# Minibinder mutations against a Nakamurella GCN5-related N-acetyltransferase

This site on a GCN5-related N-acetyltransferase from Nakamurella mixes hydrophobic side chains with charged groups and exposed backbone. A binder has to cover the greasy surface while providing partners for the polar groups it buries. The structures and binding outcomes described here all came from computation, and none was measured.

Target sequence: MTDRDGAPLTLRDGRQVQIRPVRAGDSAALAAAFGHLSARSKQLRFGSAPQTLSAAALRHLIDSVDGVDHVAFAAFDTVDGAEQLVGVGRILRYPDDPDILDVGMVVADDYQGAGLGQVLGQLLAEHRPRPARRIVTAVDSENRRVLGLFRAFGAAPTWTSAGMVIELPDYATDPGPVPDPPAGR

Starting binder, 66 residues: MILTKEEKKKIIKDLQKKLEENGQIPDKVIDELYKKYGKQAIFLLEFVYLMFLFGPNFTDYGIVPN

The two are predicted to dock like this:
């Protein structure tokens, strides 16, 4: 990533977005982006007064990102001089199961099919918590779009009742005892 | 503890209802969610806020597929 304004990305359709890591110092900018979009969305959908992110939401979505065990990237477009959040990618280590990571990514529909998800996926794979053994995330096996996005992590995913599992290579160089393969491989 | 797809959907529905009813998810509810589920709650919280902002017109690649 470049400087604090993020790295420019030209999408396949020519639009330019900025992708930057989420950091504790970004709380005001991200809260403003949510506040701007929330006011318009609430007026159209809910009729309630505009809301900002609450203190608890800011703590958990933004201030808890440490760049080590919890990594997030946000994508913005600038529309009429205002930043709009158009995508988020996030990957984190479970403290109670430290070999397991979970990953999530959301892309606004207007920005799909243009490469943004792929770039977010590559950034998450590059910056993910290490070491770890696997990613486990709830994804339906019929979600074909996700397969291309998670190729950046290296291993082909398998599907279980808990969702998609991607084995990570962090321990693969140990020539010692070979673990038994999981059932149903 | 790893939440199943069905457990995540139930929690998302409850959070969405609270957001719709109150204009915000109450801090107490957010903090209780984190006490119970730890860091995996962050994806549920984020998903619900993004549903609020974007409506049904976004793609989620990690919590609620399709």
């Amino acid at each position: 990533m470049t400087d604090r304004d993020g790295a420019p990305l030209t999408l396949r359709d020519g639009r330019q977005v900025q992708i930057r890591p989420v950091r504790a110092g970004d709380s005001a900018a991200l809260a403003a982006a949510f506040g701007h979009l929330s006011a318009r969305s609430k007026q159209l959908r809910f009729g309630s007064a505009p809301q900002t992110l609450s203190a608890a939401a800011l703590r958990h979505l933004i201030d808890s990102v440490d760049g080590v065990d919890h990594v997030a990237f946000a994508a913005f477009d600038t529309v009429d001089g205002a930043e709009q959040l158009v995508g988020v990618g996030r990957i984190l280590r479970y403290p109670d199961d430290p070999d397991i990571l979970d990953v999530g990514m959301v892309v606004a529909d207007d920005y799909q099919g243009a490469g943004l998800g792929q770039v977010l996926g590559q950034l998450l794979a590059e910056h993910r918590p290490r070491p770890a053994r696997r990613i486990v995330t709830a994804v339906d096996s019929e979600n074909r779009r996700v397969l291309g996005l998670f190729r950046a992590f290296g291993a082909a995913p398998t599907w279980t009742s808990a969702g998609m599992v991607i084995e990570l290579p962090d321990y693969a160089t140990d020539p010692g005892p070979v673990p038994d393969p999981p059932a149903g491989r | 503890m790893i939440l199943t797809k069905e457990e995540k959907k139930k929690i998302i529905k409850d959070l969405q209802k609270k957001l719709e009813e109150n204009g915000q998810i109450p801090d107490k509810v957010i903090d209780e969610l984190y006490k119970k589920y730890g860091k995996q709650a962050i994806f549920l919280l984020e998903f619900v806020y993004l549903m609020f902002l974007f409506g049904p017109n976004f793609t989620d690649y990690g919590i609620v597929p399709n």

Each variant was made from the parent, the best design at that point, and compared with it.

## 1. N57D

N57D was predicted to be neutral. The binder's loop residue Asn57 had made a backbone hydrogen bond with target Asp109. Asp57 kept the packing but lost that bond and brought like charges together, apparently at little cost. The parent was unchanged.

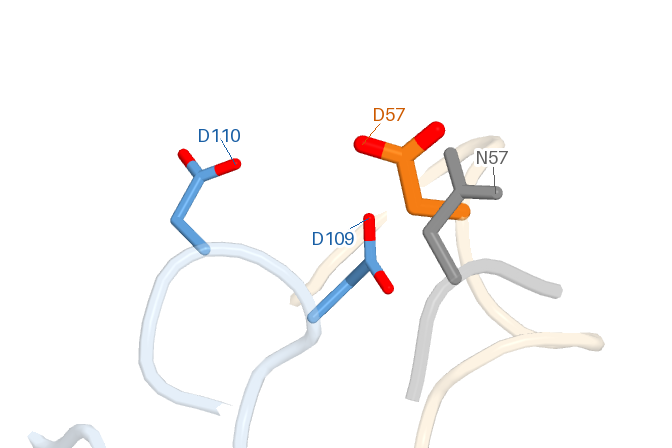
N57D beside target Asp109 and Asp110, with the old side chain gray, the new one orange and target residues blue. Each close-up shows one of several predicted models, with close polar atoms joined by dashes; the text counts only contacts that most of the models share.

## 2. I63Y

I63Y was predicted to be harmless and was not kept. Binder Ile63, in the C-terminal loop, had only grazed target Ala138, whereas Tyr63 packed against and hydrogen-bonded to target Asp102. Binder Lys8 lost its salt bridge to that aspartate, so one interaction may simply have replaced another.

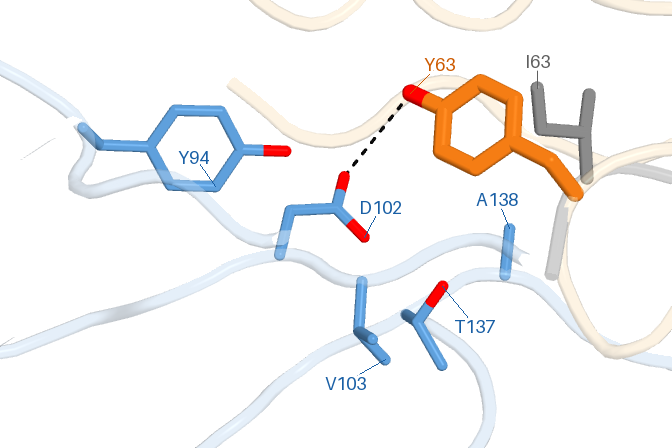
I63Y with target Tyr94, Asp102 and Ala138.

## 3. Q24N

Q24N was expected to give a stronger binder and became the parent. In the loop after the binder's first helix, both amides hydrogen-bonded to the backbone of target Thr52 and lay against Ser54. Binder Tyr49 gained contacts with target Pro50 and the Ser54 backbone, suggesting that the shorter amide let this region settle closer.

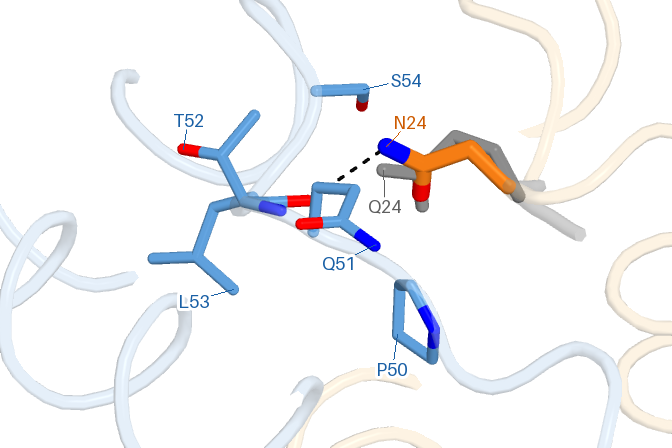
Q24N with target Pro50 through Ser54.

## 4. N24I/N57H

N24I/N57H was predicted to be deleterious and was dropped. Binder Ile24 still touched target Ser54 but had no polar side chain to bond with Thr52, and binder Tyr49 lost its recent gains. Binder His57 kept the packing on target Asp109 and added a backbone hydrogen bond. Position 24 was the likelier cause, although neither mutation was tested alone.

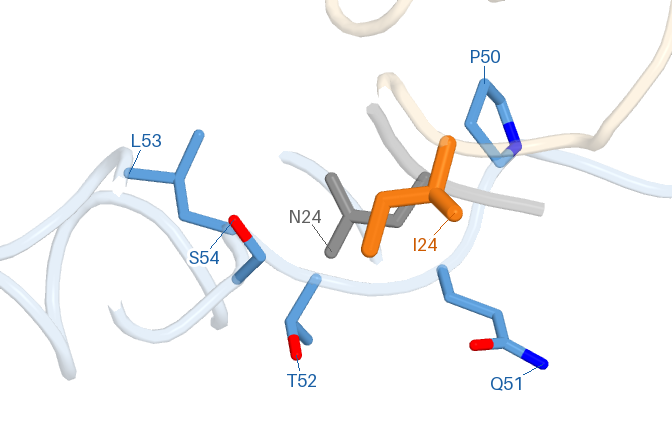
N24I with target Pro50 through Ser54.

## 5. L19W

With L19W, the design was expected to be a weaker binder, and the parent stayed. Leucine and tryptophan both rested on target Pro50 from the binder's first helix. Farther away, binder Thr59 lost its backbone pairing with target Val107 while other pairings formed with Met105. The larger ring may have shifted the binder, but local contacts did not explain the result.

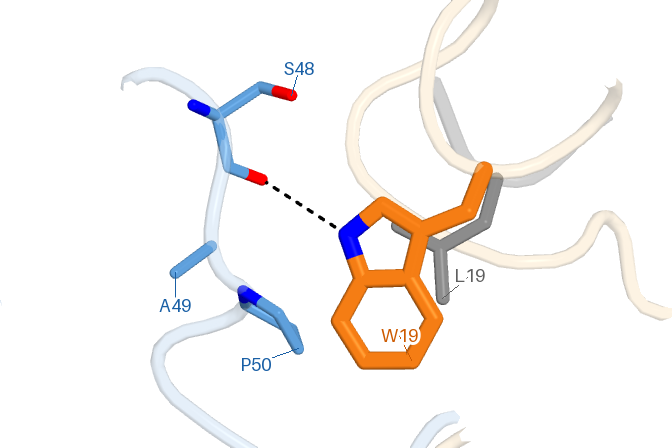
L19W with target Ser48, Ala49 and Pro50.

## 6. E46S

E46S was predicted to be severely harmful and was rejected. From the binder's third helix, Glu46 had formed a salt bridge with target Arg90 and packed against Leu61 and Val88. Serine scarcely reached any of them, probably leaving both a gap and a poorly compensated positive charge.

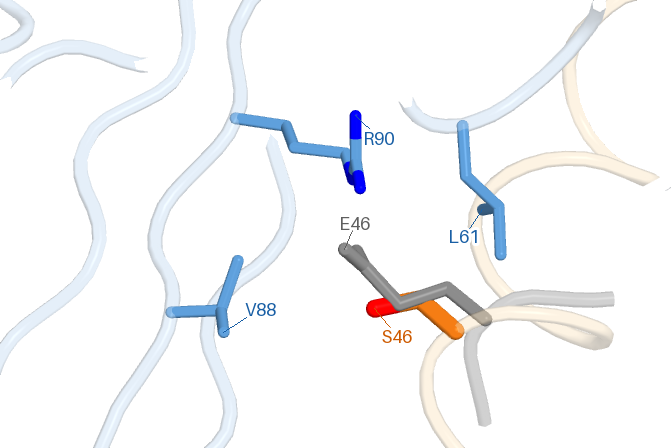
E46S with target Leu61, Val88 and Arg90.

## 7. K5L/G55A

The predicted effect of K5L/G55A was neutral, so the parent stood. In the binder's first helix, Leu5 traded the lysine's salt bridge with target Asp140 for packing on Ala138 and Asp140. Binder Ala55, like the loop glycine before it, only brushed the target. The salt bridge appeared replaceable, though the two mutations could have offset each other.

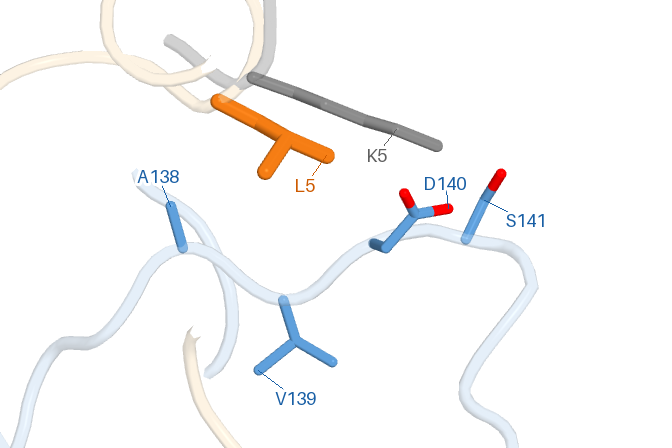
K5L with target Ala138 through Ser141.

## 8. N24Y

N24Y was expected to make a weaker binder and was set aside. Binder Tyr24 gave up the hydrogen bond to target Thr52 and the packing on Ser54, merely skimming Gln51. Together with the earlier variants, this suggested that the spot suited a compact amide able to reach the target backbone.

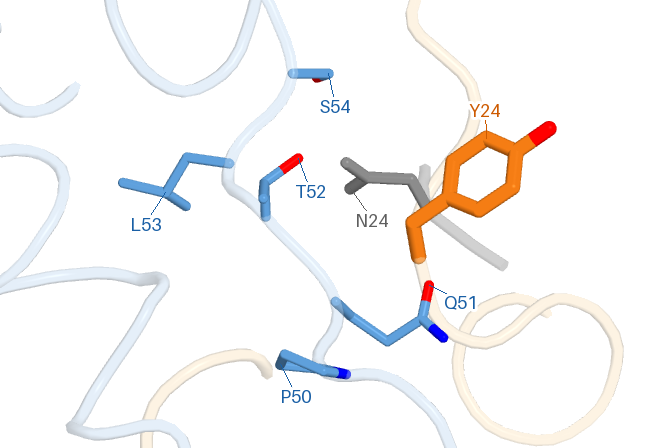
N24Y with target Pro50 through Ser54.

## 9. L53F

L53F was predicted to be harmful and was not adopted. Binder Leu53, in the third helix, had nestled against target Phe34, Leu37 and Leu85. Phenylalanine kept Phe34 but exchanged the leucines for Ser38 and Pro50, adding a backbone hydrogen bond to Ser41. The rigid ring probably fitted this hydrophobic patch less well.

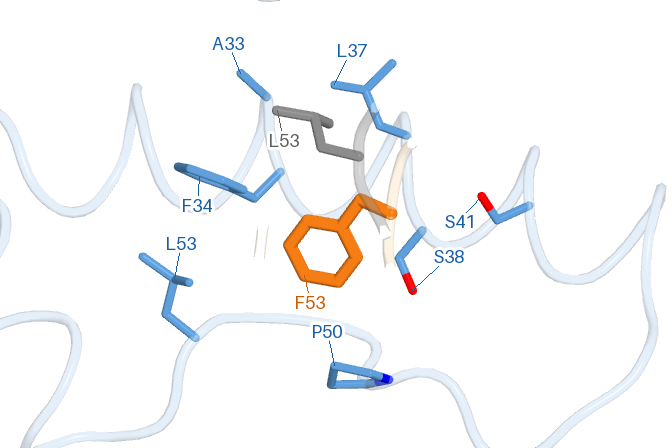
L53F with target Phe34, Leu37, Ser38, Ser41 and Pro50.

## 10. D27A

A deleterious effect was predicted for D27A, leaving the parent in place. Asp27, in the binder's second helix, had hydrogen-bonded to target Ser54 and the backbone of Ala55 and Ala56. This resembled helix capping, in which a carboxylate accepts bonds from exposed backbone NH groups. Alanine could not do that and kept only a faint contact with Ala56.

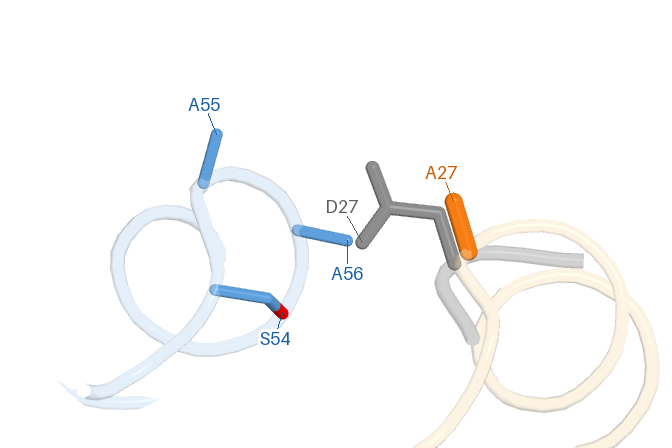
D27A with target Ser54, Ala55 and Ala56.

## 11. K39P

K39P was predicted to be beneficial and joined Q24N in the parent. Near the start of the binder's third helix, Lys39 had lain against target Leu92 and Pro95. Pro39 kept Leu92 and packed on Tyr94 and Asp102 instead of Pro95, while binder Asp31 regained a hydrogen bond to target His60. Proline often suits a helix's first turn, so rigidity may have helped alongside the new packing.

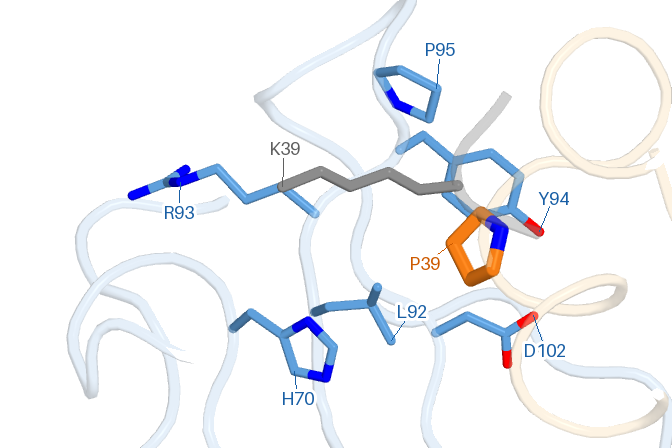
K39P with target Leu92, Tyr94, Pro95 and Asp102.

## 12. D27M

The D27M variant was expected to be a weaker binder and was discarded. Binder Met27 packed on target Ala56 but lost the aspartate's hydrogen bonds to Ser54 and the Ala56 backbone. Since small and large nonpolar replacements had both fared worse, hydrogen bonding seemed to matter more here than bulk.

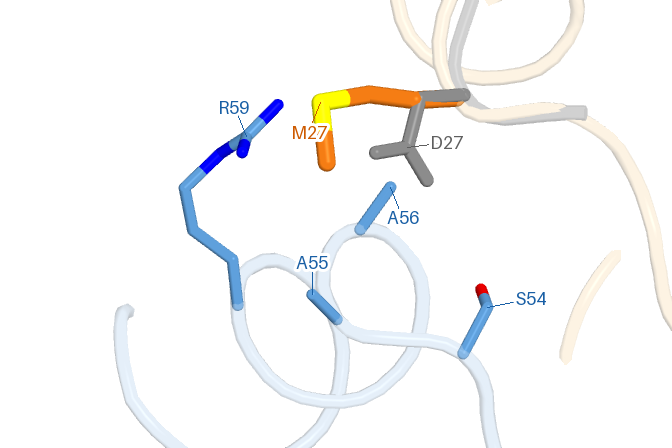
D27M with target Ser54, Ala55, Ala56 and Arg59.

## 13. M1L

M1L was predicted to be harmless, and the parent was retained. The binder's N-terminal methionine had only glanced off target Tyr94, and leucine made no lasting contact, so there was probably little to lose.

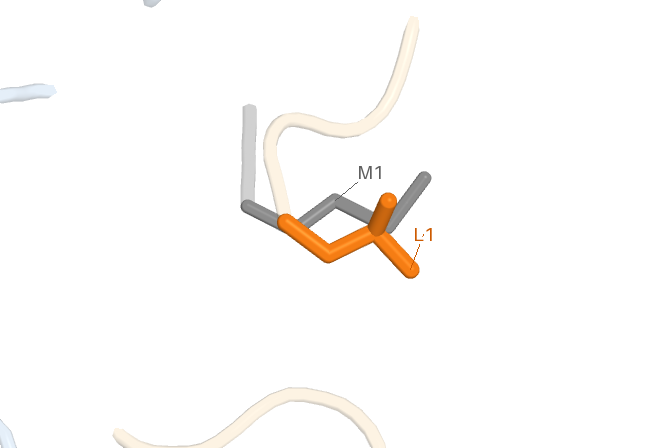
M1L, with no target residue near enough to be drawn.

## 14. G62Q/V64P

G62Q/V64P was predicted to be helpful, and both mutations entered the parent. In the binder's C-terminal loop, Gly62 had hardly touched target Met105. Gln62 hydrogen-bonded to target Asp102 and the Val103 backbone, packed on Thr137 and Val139, and bonded to Asn143 through its own backbone. Binder position 64 had no persistent contact before or after. The contacts pointed to glutamine, but proline may have stiffened the loop, and the two effects were not separated.

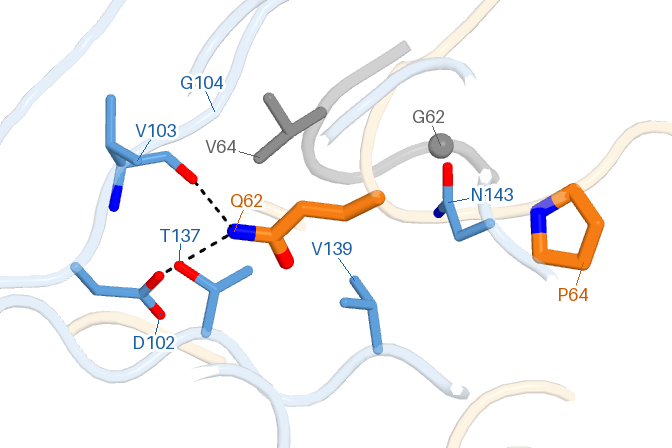
G62Q/V64P, with the old binder overlaid on the new pose, near target Asp102, Val103, Thr137, Val139 and Asn143.

## 15. E21D/Y34F

E21D/Y34F was predicted to be deleterious and was not carried forward. Position 21, in the binder's first helix, had no stable target contact with either acid. In its second helix, Phe34 packed on target His60 as tyrosine had. Binder Lys8 lost its packing on target Ala138, but the contacts gave no clear explanation. Aspartate's lower helix propensity or the missing hydroxyl might have contributed.

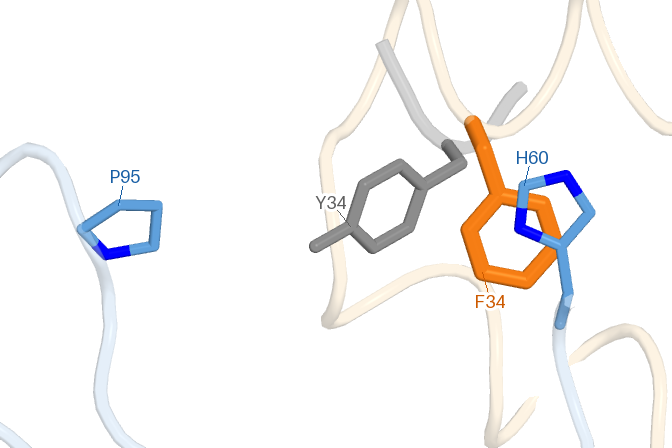
Y34F with target His60 and Pro95.

## The final design

The best design carried Q24N/K39P/G62Q/V64P. It was expected to be a much stronger binder than the starting design, and its interface was predicted with confidence.

Final sequence: MILTKEEKKKIIKDLQKKLEENGNIPDKVIDELYKKYGPQAIFLLEFVYLMFLFGPNFTDYQIPPN

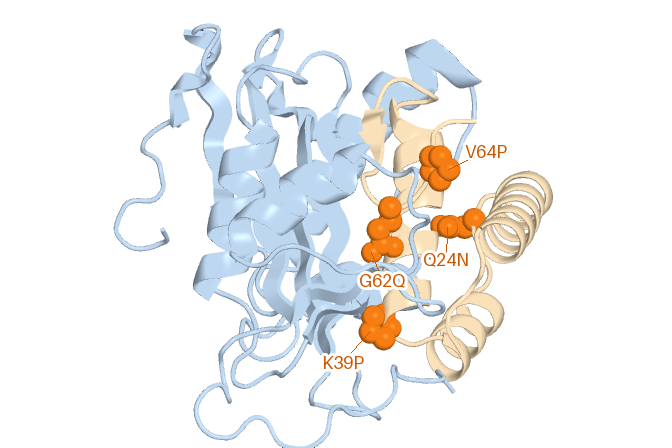
The final complex, with the target pale blue, the binder pale orange and side chains that differ from the start as orange spheres.

## What this target wants from a binder

The predictions favored a long acidic side chain at binder position 46, facing target Arg90; shortening it to serine caused the largest predicted loss. They also favored a short amide at 24 for the target's Thr52 backbone, and aspartate at 27 for target Ser54 and the adjoining helix.

Among nonpolar contacts, the predictions preferred proline at binder position 39, against target Leu92 and Tyr94, and leucine at 19 and 53, against target Pro50 and Phe34 respectively. Glutamine at 62, reaching target Asp102 and Val103, was favored together with proline at 64. Binder Phe43 packed on the target's strands, and binder Thr59 and Tyr61 paired with the backbone of target Val107 and Met105, although these positions were never mutated.

Binder positions 1, 5, 55, 57 and 63 appeared more tolerant. The changes to avoid, by these predictions, were nonpolar residues at 24 or 27, bulkier aromatics at 19, 24 or 53, a short side chain at 46, and the E21D/Y34F combination.